# Mutating a minibinder against ESAT-6

The binder covered a long, largely hydrophobic surface formed by two helices of the type VII secretion system (Wss) protein ESAT-6, with charged residues along its edges.

Target sequence: MNTAVERLRNLVADVTTFEEEWEDKLRTALPSYDPNRADFPVDPDEEEDYYTLCADRAAEARDQLHRVTIGIEAVARELTDTVAEADQPG

Starting binder, a three-helix design of 92 residues: EREREREKNWFEELWEEFERKVREIIDSIRHGGNPEEIIEEIRDLLEEIFENLLRFFERYADGGDYRRVKELIEEIFENLIEVFEEIVEELR

Predicted starting complex, target first:
Amino acid sequence: MNTAVERLRNLVADVTTFEEEWEDKLRTALPSYDPNRADFPVDPDEEEDYYTLCADRAAEARDQLHRVTIGIEAVARELTDTVAEADQPG
Amino acid sequence: EREREREKNWFEELWEEFERKVREIIDSIRHGGNPEEIIEEIRDLLEEIFENLLRFFERYADGGDYRRVKELIEEIFENLIEVFEEIVEELR
Repeated sequence: MNTAVERLRNLVADVTTFEEEWEDKLRTALPSYDPNRADFPVDPDEEEDYYTLCADRAAEARDQLHRVTIGIEAVARELTDTVAEADQPG
Repeated sequence: EREREREKNWFEELWEEFERKVREIIDSIRHGGNPEEIIEEIRDLLEEIFENLLRFFERYADGGDYRRVKELIEEIFENLIEVFEEIVEELR
């Protein structure tokens, strides 16, 4: 029980690290976005929609991963409380 | 827009169902039910949640990041199921 919960906590920490690194990539990629590149879409409306969609979807993916992390930590806490209750003499 | 709202609603609905199933395991053990059946239902719920989450990353992450998050999610899934199995054994 405690070992599995500890492994789960360590995995949640690894996910949090992944979230931070991935968000840093998005921020870095967005500032380096150069509309003057030769391979950039020529249609201004298509360019703006593409940029906005990528940013929205990346943020949404991070938000959902974050919700998984919160949910897993809530479950880990509930399981810990359940085990502690069962171990009480009484 | 409507697609985005559906995606948010299904995620919240699945997490609420998951939380309900966690409470059902505890009740099942205390009332002589079949907690193994509830664990299988939780397994199915988690698979659905994680598959949809991975679909988001598959579309918008590069291959290395996708593989990394996929491995993390799969390890979390396995460890979470192991935790439920241990609870059943400990509370039995």

All structures and binding effects described here were computed, not measured. Each round mutated the parent, meaning the best design so far.

## Round 1: Arg4→Tyr and Val83→Ile

Binder Arg4 formed a salt bridge with target Asp56 but lay near the like-charged Arg57, while binder Val83 touched target Ala4. Predicted affinity increased greatly, and this design became the parent. Tyr4 packed against target Arg57 and Glu60, hydrogen bonding to the latter, and Ile83 additionally reached target Val5. Relieved repulsion and fuller packing may both have contributed.

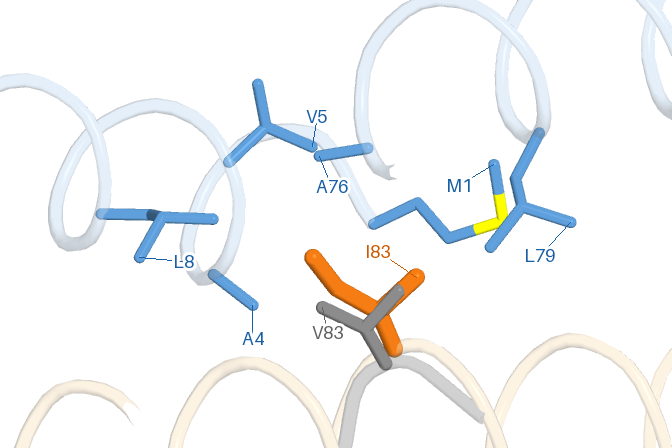
Val83→Ile near target Met1, Ala4 and Val5, with the old side chain gray, the new one orange and target residues blue. Throughout, dashed lines are the polar contacts of just the one model drawn; the text follows the consensus of the predictions, so the two can differ.

## Round 2: Trp15→Phe and Tyr60→Phe

Binder Trp15 rested on target Arg67, Val68 and Gly71, and binder Tyr60 on target Cys54 and Arg57. Predicted affinity fell sharply. The binder could not be placed confidently, so contacts could not show which mutation was responsible.

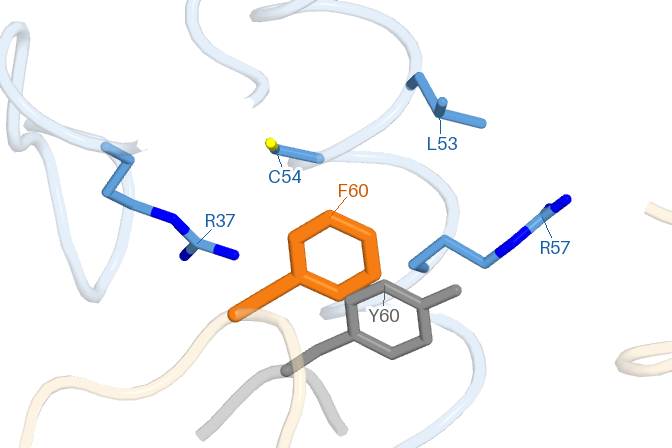
Tyr60→Phe with target Leu53, Cys54 and Arg57.

## Round 3: Glu1→Asp, Arg59→Lys and Asp65→Met

Binder Glu1 grazed target Arg57, binder Arg59 had no lasting contact, and binder Asp65 touched target Phe18 and paired with Lys25. Predicted affinity increased, and all three mutations were carried forward. Asp1 formed a salt bridge with target Arg57, Lys59 stayed unengaged, and Met65 packed against target Phe18, Glu21 and Trp22. Methionine plausibly suited those aromatic rings better than a carboxylate, though its effect was not isolated.

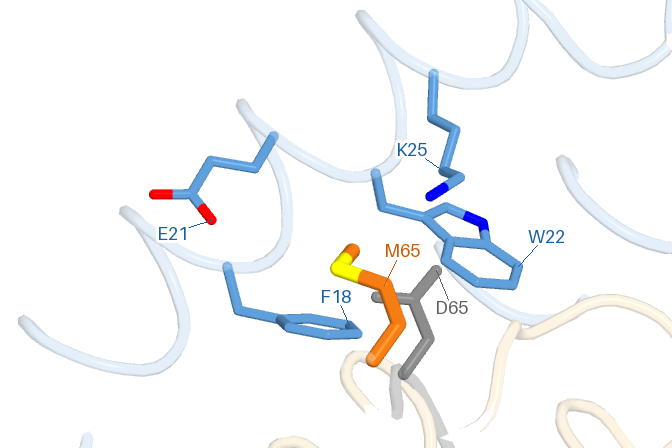
Asp65→Met with target Phe18, Glu21, Trp22 and Lys25.

## Round 4: Glu75→Met

Binder Glu75 lay against target Leu11. The mutation decreased predicted affinity. Met75 touched the same leucine and nothing new, while binder Trp15 lost target Ile72. The contacts offered no clear explanation.

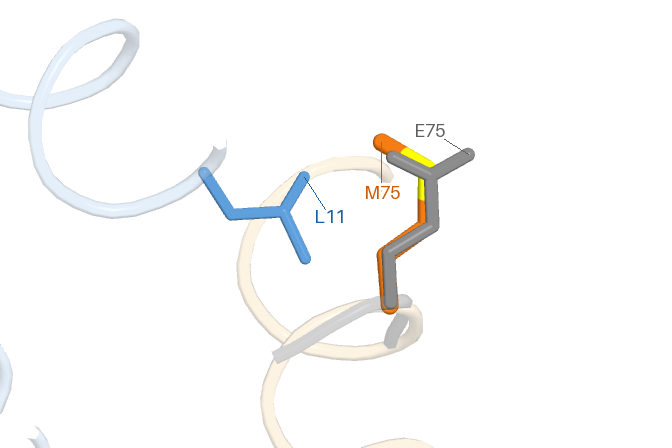
Glu75→Met beside target Leu11.

## Round 5: Leu72→Glu

Binder Leu72 packed against target Asp14, Val15 and Phe18. A large decrease in predicted affinity followed, and the pose shifted. Glu72 kept Phe18 and hydrogen bonded to target Trp22, but sat near the negative target Glu21. Placing a charge in this hydrophobic patch was probably costly.

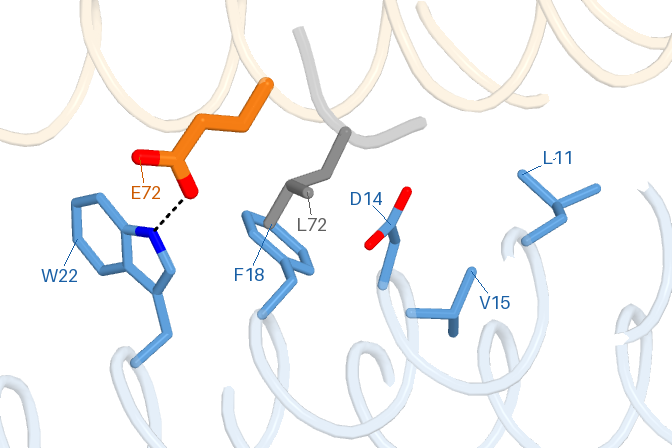
Leu72→Glu with target Asp14, Val15, Phe18 and Trp22.

## Round 6: Val22→Leu and Ile25→Phe

Binder Val22 contacted target Val75, and binder Ile25 only brushed target Leu79. Predicted affinity decreased. Both new residues packed on Leu79, but the binder's Trp15, Ile29 and Leu53 lost target Ile72, Thr82 and Val68, respectively. The added bulk may have disturbed the fit elsewhere.

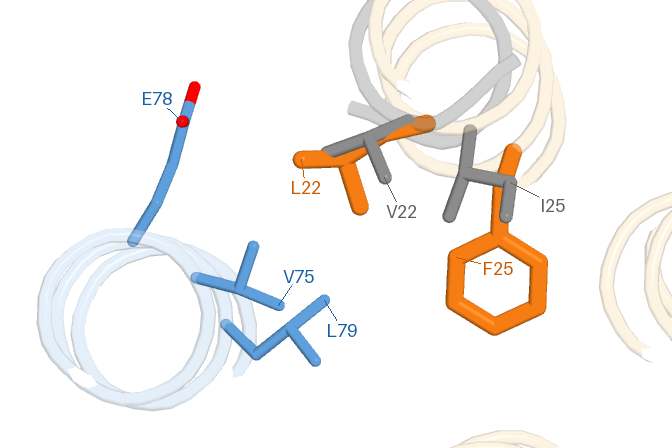
Val22→Leu and Ile25→Phe with target Val75, Glu78 and Leu79.

## Round 7: Asp1→His and Glu12→Pro

Binder Asp1 and Glu12 formed salt bridges with target Arg57 and Arg67, respectively. Together the mutations lowered predicted affinity greatly. Neither replacement held a target contact, and binder Lys8 lost its bridge to target Glu60. Besides removing a charge, proline probably distorted the first helix, since it lacks a backbone hydrogen bond donor.

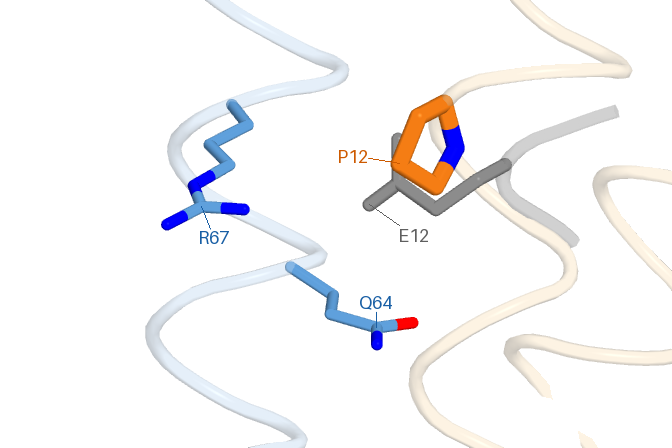
Glu12→Pro near target Gln64 and Arg67.

## Round 8: Arg68→Glu

Binder Arg68 lay on target Phe18 and paired with Glu21. Predicted affinity dropped steeply. Glu68 paired with target Lys25 instead, in a shifted pose that cost binder Phe11, Trp15 and Ile29 packing contacts. The original charge pair likely helped keep the helices aligned.

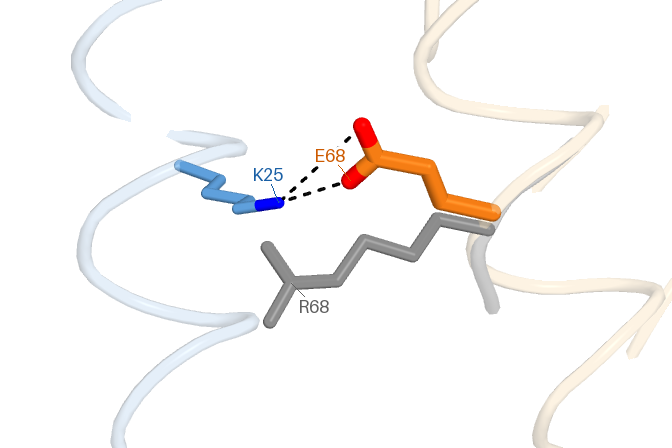
Arg68→Glu with target Lys25, the old binder laid onto the new pose.

## Round 9: Tyr60→Phe

Binder Tyr60, in a loop, touched target Cys54 and Arg57. Predicted affinity rose, making this the new parent. Phe60 nestled among target Trp22, Pro31, Tyr33, Arg57 and Ala58, and binder Ala61 formed a backbone hydrogen bond with target Ser32. Losing the hydroxyl apparently let the ring settle into a largely nonpolar pocket. In round 2, this benefit may have been masked by Trp15→Phe or depended on mutations acquired since.

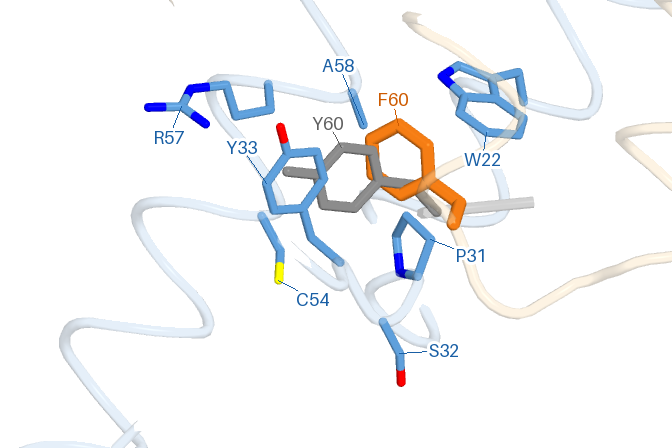
Tyr60→Phe with target Trp22, Pro31, Tyr33, Arg57 and Ala58.

## Round 10: Lys8→Asn

Binder Lys8 formed a salt bridge with target Glu60. The mutant had much lower predicted affinity. Asn8 found no stable partner, and binder Tyr4 lost its contacts with target Arg57 and Glu60. Lysine's length and charge seemed to secure this end of the helix.

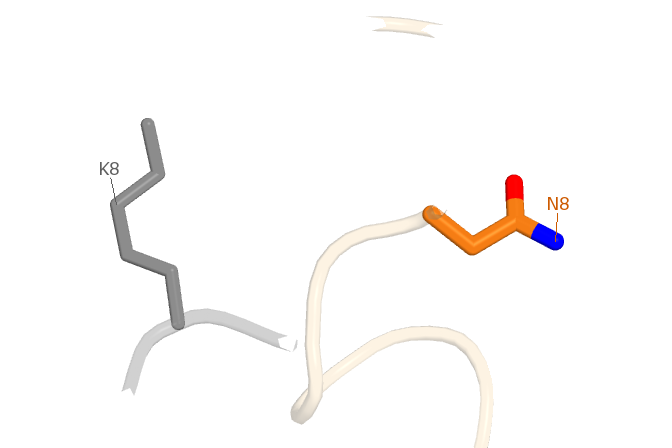
Lys8→Asn, the old binder laid onto the new pose, with no target residue close enough to draw.

## Round 11: Glu3→Arg and Trp15→Phe

Binder Glu3 had no consistent contact, whereas binder Trp15 spanned target Arg67, Val68, Gly71 and Ile72. Predicted affinity decreased greatly, and no reliable pose emerged. Trp15→Phe, shared with round 2, was the natural suspect, but had not been tested alone.

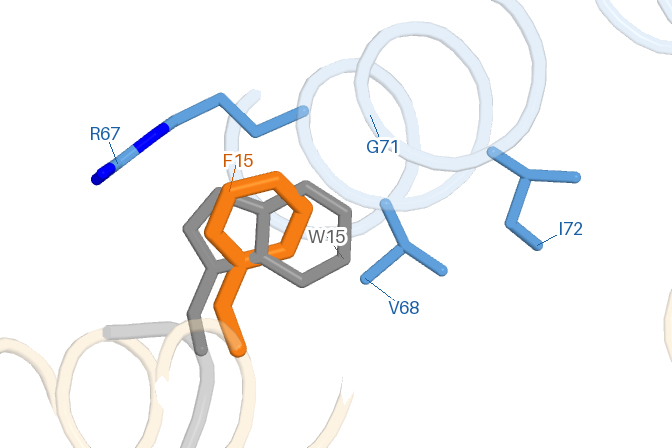
Trp15→Phe with target Arg67, Val68, Gly71 and Ile72.

## Round 12: Phe60→Leu, Val69→Ala and Asn79→Asp

Binder Phe60 filled the pocket around target Trp22 and Tyr33, binder Val69 touched target Phe18 and Leu65, and binder Asn79 hydrogen bonded to target Arg7 and touched Leu8. The combination caused a large fall in predicted affinity. In the shifted pose, Leu60 kept only target Trp22, Ala69 scarcely reached Phe18, and Asp79 moved onto Leu11. Lost hydrophobic packing was a likely cause, though the mutations could not be separated.

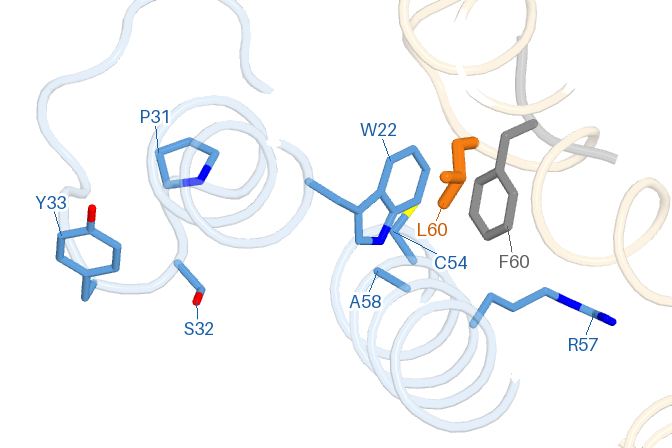
Phe60→Leu with target Trp22, Pro31, Tyr33 and Arg57.

## Round 13: Phe11→His and Arg23→Phe

Binder Phe11 packed on target Gln64 and Val68, and binder Arg23 paired with target Glu78. Predicted affinity was far below the parent's. His11 hydrogen bonded to Gln64 but left Val68, and Phe23 made no lasting contact. The new bond apparently could not offset the lost packing and salt bridge.

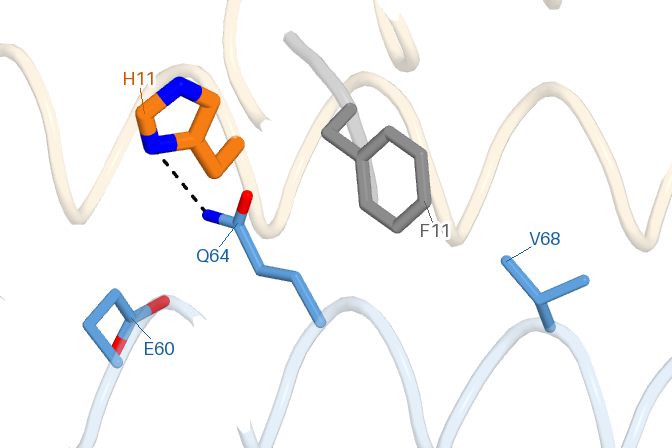
Phe11→His with target Glu60, Gln64 and Val68.

## Round 14: Ile76→Tyr, Asn79→Val and Ile87→Phe

Binder Ile76 touched target Leu8, Leu11, Thr69 and Ile72; binder Asn79 met target Arg7 and Leu8; and binder Ile87 touched target Met1, Leu79 and Val83. Predicted affinity was essentially unchanged, so the parent stayed. Tyr76 added target Val15 and a hydrogen bond to Thr69, Val79 gave up the hydrogen bond to target Arg7, and Phe87 traded target Met1 for Thr82. Gains and losses may have cancelled.

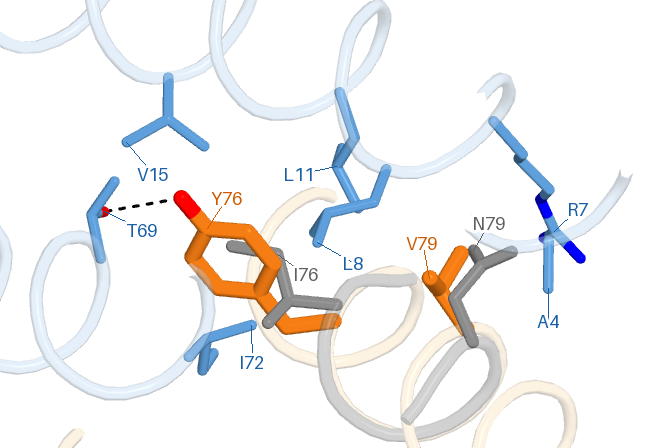
Ile76→Tyr and Asn79→Val with target Arg7, Leu8, Leu11, Val15 and Thr69.

## Round 15: Trp15→Phe

Binder Trp15 covered target Arg67, Val68, Gly71 and Ile72. On its own, the mutation decreased predicted affinity. Phe15 retained only Val68, suggesting that the larger indole was needed to span the flat surface over the glycine. The loss was milder than in rounds 2 and 11, so the accompanying mutations or different parent may have mattered there.

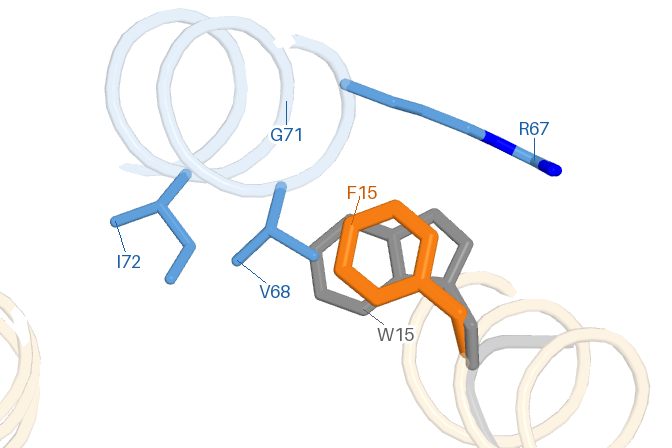
Trp15→Phe with target Arg67, Val68, Gly71 and Ile72.

## Round 16: Lys8→Asn, Ile76→Val and Ile87→Leu

Binder Lys8 paired with target Glu60, binder Ile76 contacted target Leu8, Leu11, Thr69 and Ile72, and binder Ile87 contacted target Met1, Leu79 and Val83. Predicted affinity declined sharply, and the pose moved. Asn8 hydrogen bonded to target Gln64, Val76 kept only Ile72, and Leu87 lost target Val83. Given round 10, Lys8→Asn alone could have accounted for the decline.

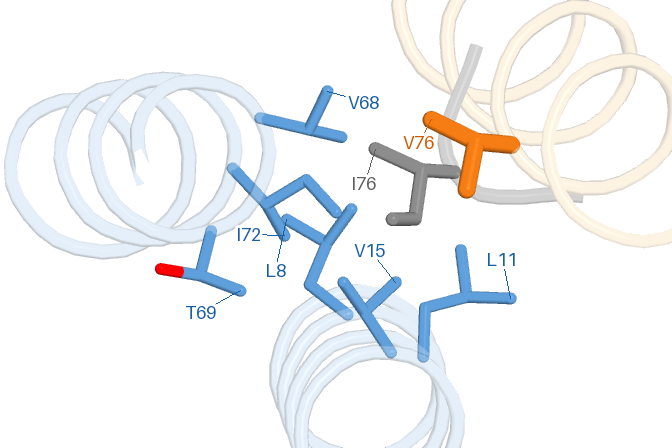
Ile76→Val with target Leu8, Leu11, Thr69 and Ile72.

## Round 17: Tyr4→Trp and Ile87→Leu

Binder Tyr4 packed on target Arg57 and Glu60, hydrogen bonding to the latter, and binder Ile87 lay against target Met1, Leu79 and Val83. The pair greatly decreased predicted affinity. Trp4 kept the hydrogen bond but no longer packed on Glu60, while Leu87 retained only Met1. Poorer fit at either end of the interface could have been responsible.

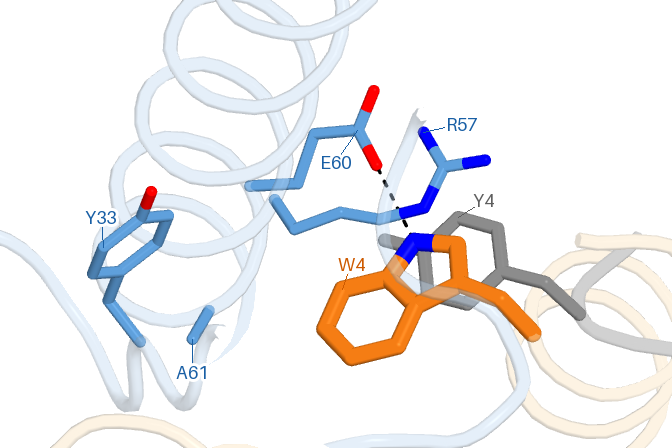
Tyr4→Trp with target Tyr33, Arg57, Glu60 and Ala61.

## The final design

The best design came from round 9 and carried Glu1→Asp, Arg4→Tyr, Arg59→Lys, Tyr60→Phe, Asp65→Met and Val83→Ile. Its interface was modelled confidently, with predicted affinity far above that of the start.

Final sequence: DREYEREKNWFEELWEEFERKVREIIDSIRHGGNPEEIIEEIRDLLEEIFENLLRFFEKFADGGMYRRVKELIEEIFENLIEIFEEIVEELR

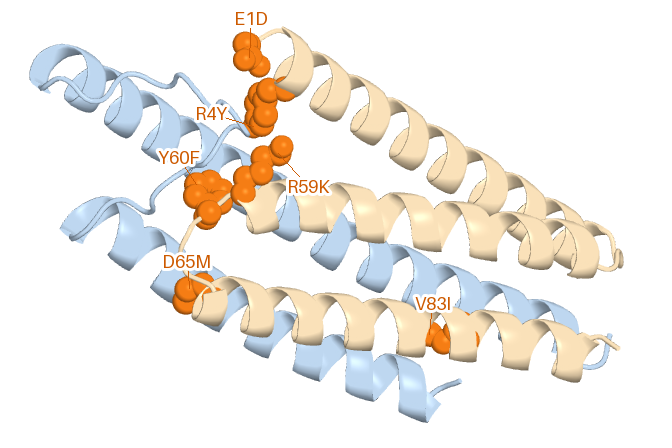
The final complex, with the target pale blue, the binder pale orange and side chains differing from the start as orange spheres.

## What this target wants from a binder

The predictions favored closely fitted hydrophobic side chains held between complementary charges. Single mutations supported tryptophan at binder position 15 over target Gly71, phenylalanine at 60 between target Trp22 and Tyr33, and leucine at 72 against target Val15 and Phe18. They also supported long, positive side chains at binder positions 8 and 68, facing target Glu60 and Glu21.

Combined mutations gave less certain support for binder Tyr4, Phe11, Met65 and isoleucines at 83 and 87, and for salt bridges from binder Glu12 and Arg23 to target Arg67 and Glu78.

The predictions disfavored charge in the hydrophobic patch, smaller rings or side chains at well-packed positions, broken salt bridges and, probably, proline within the first helix. Extra hydrophobicity or bulk was not enough: methionine at binder position 75 and larger residues at 22 and 25 together both lowered predicted affinity.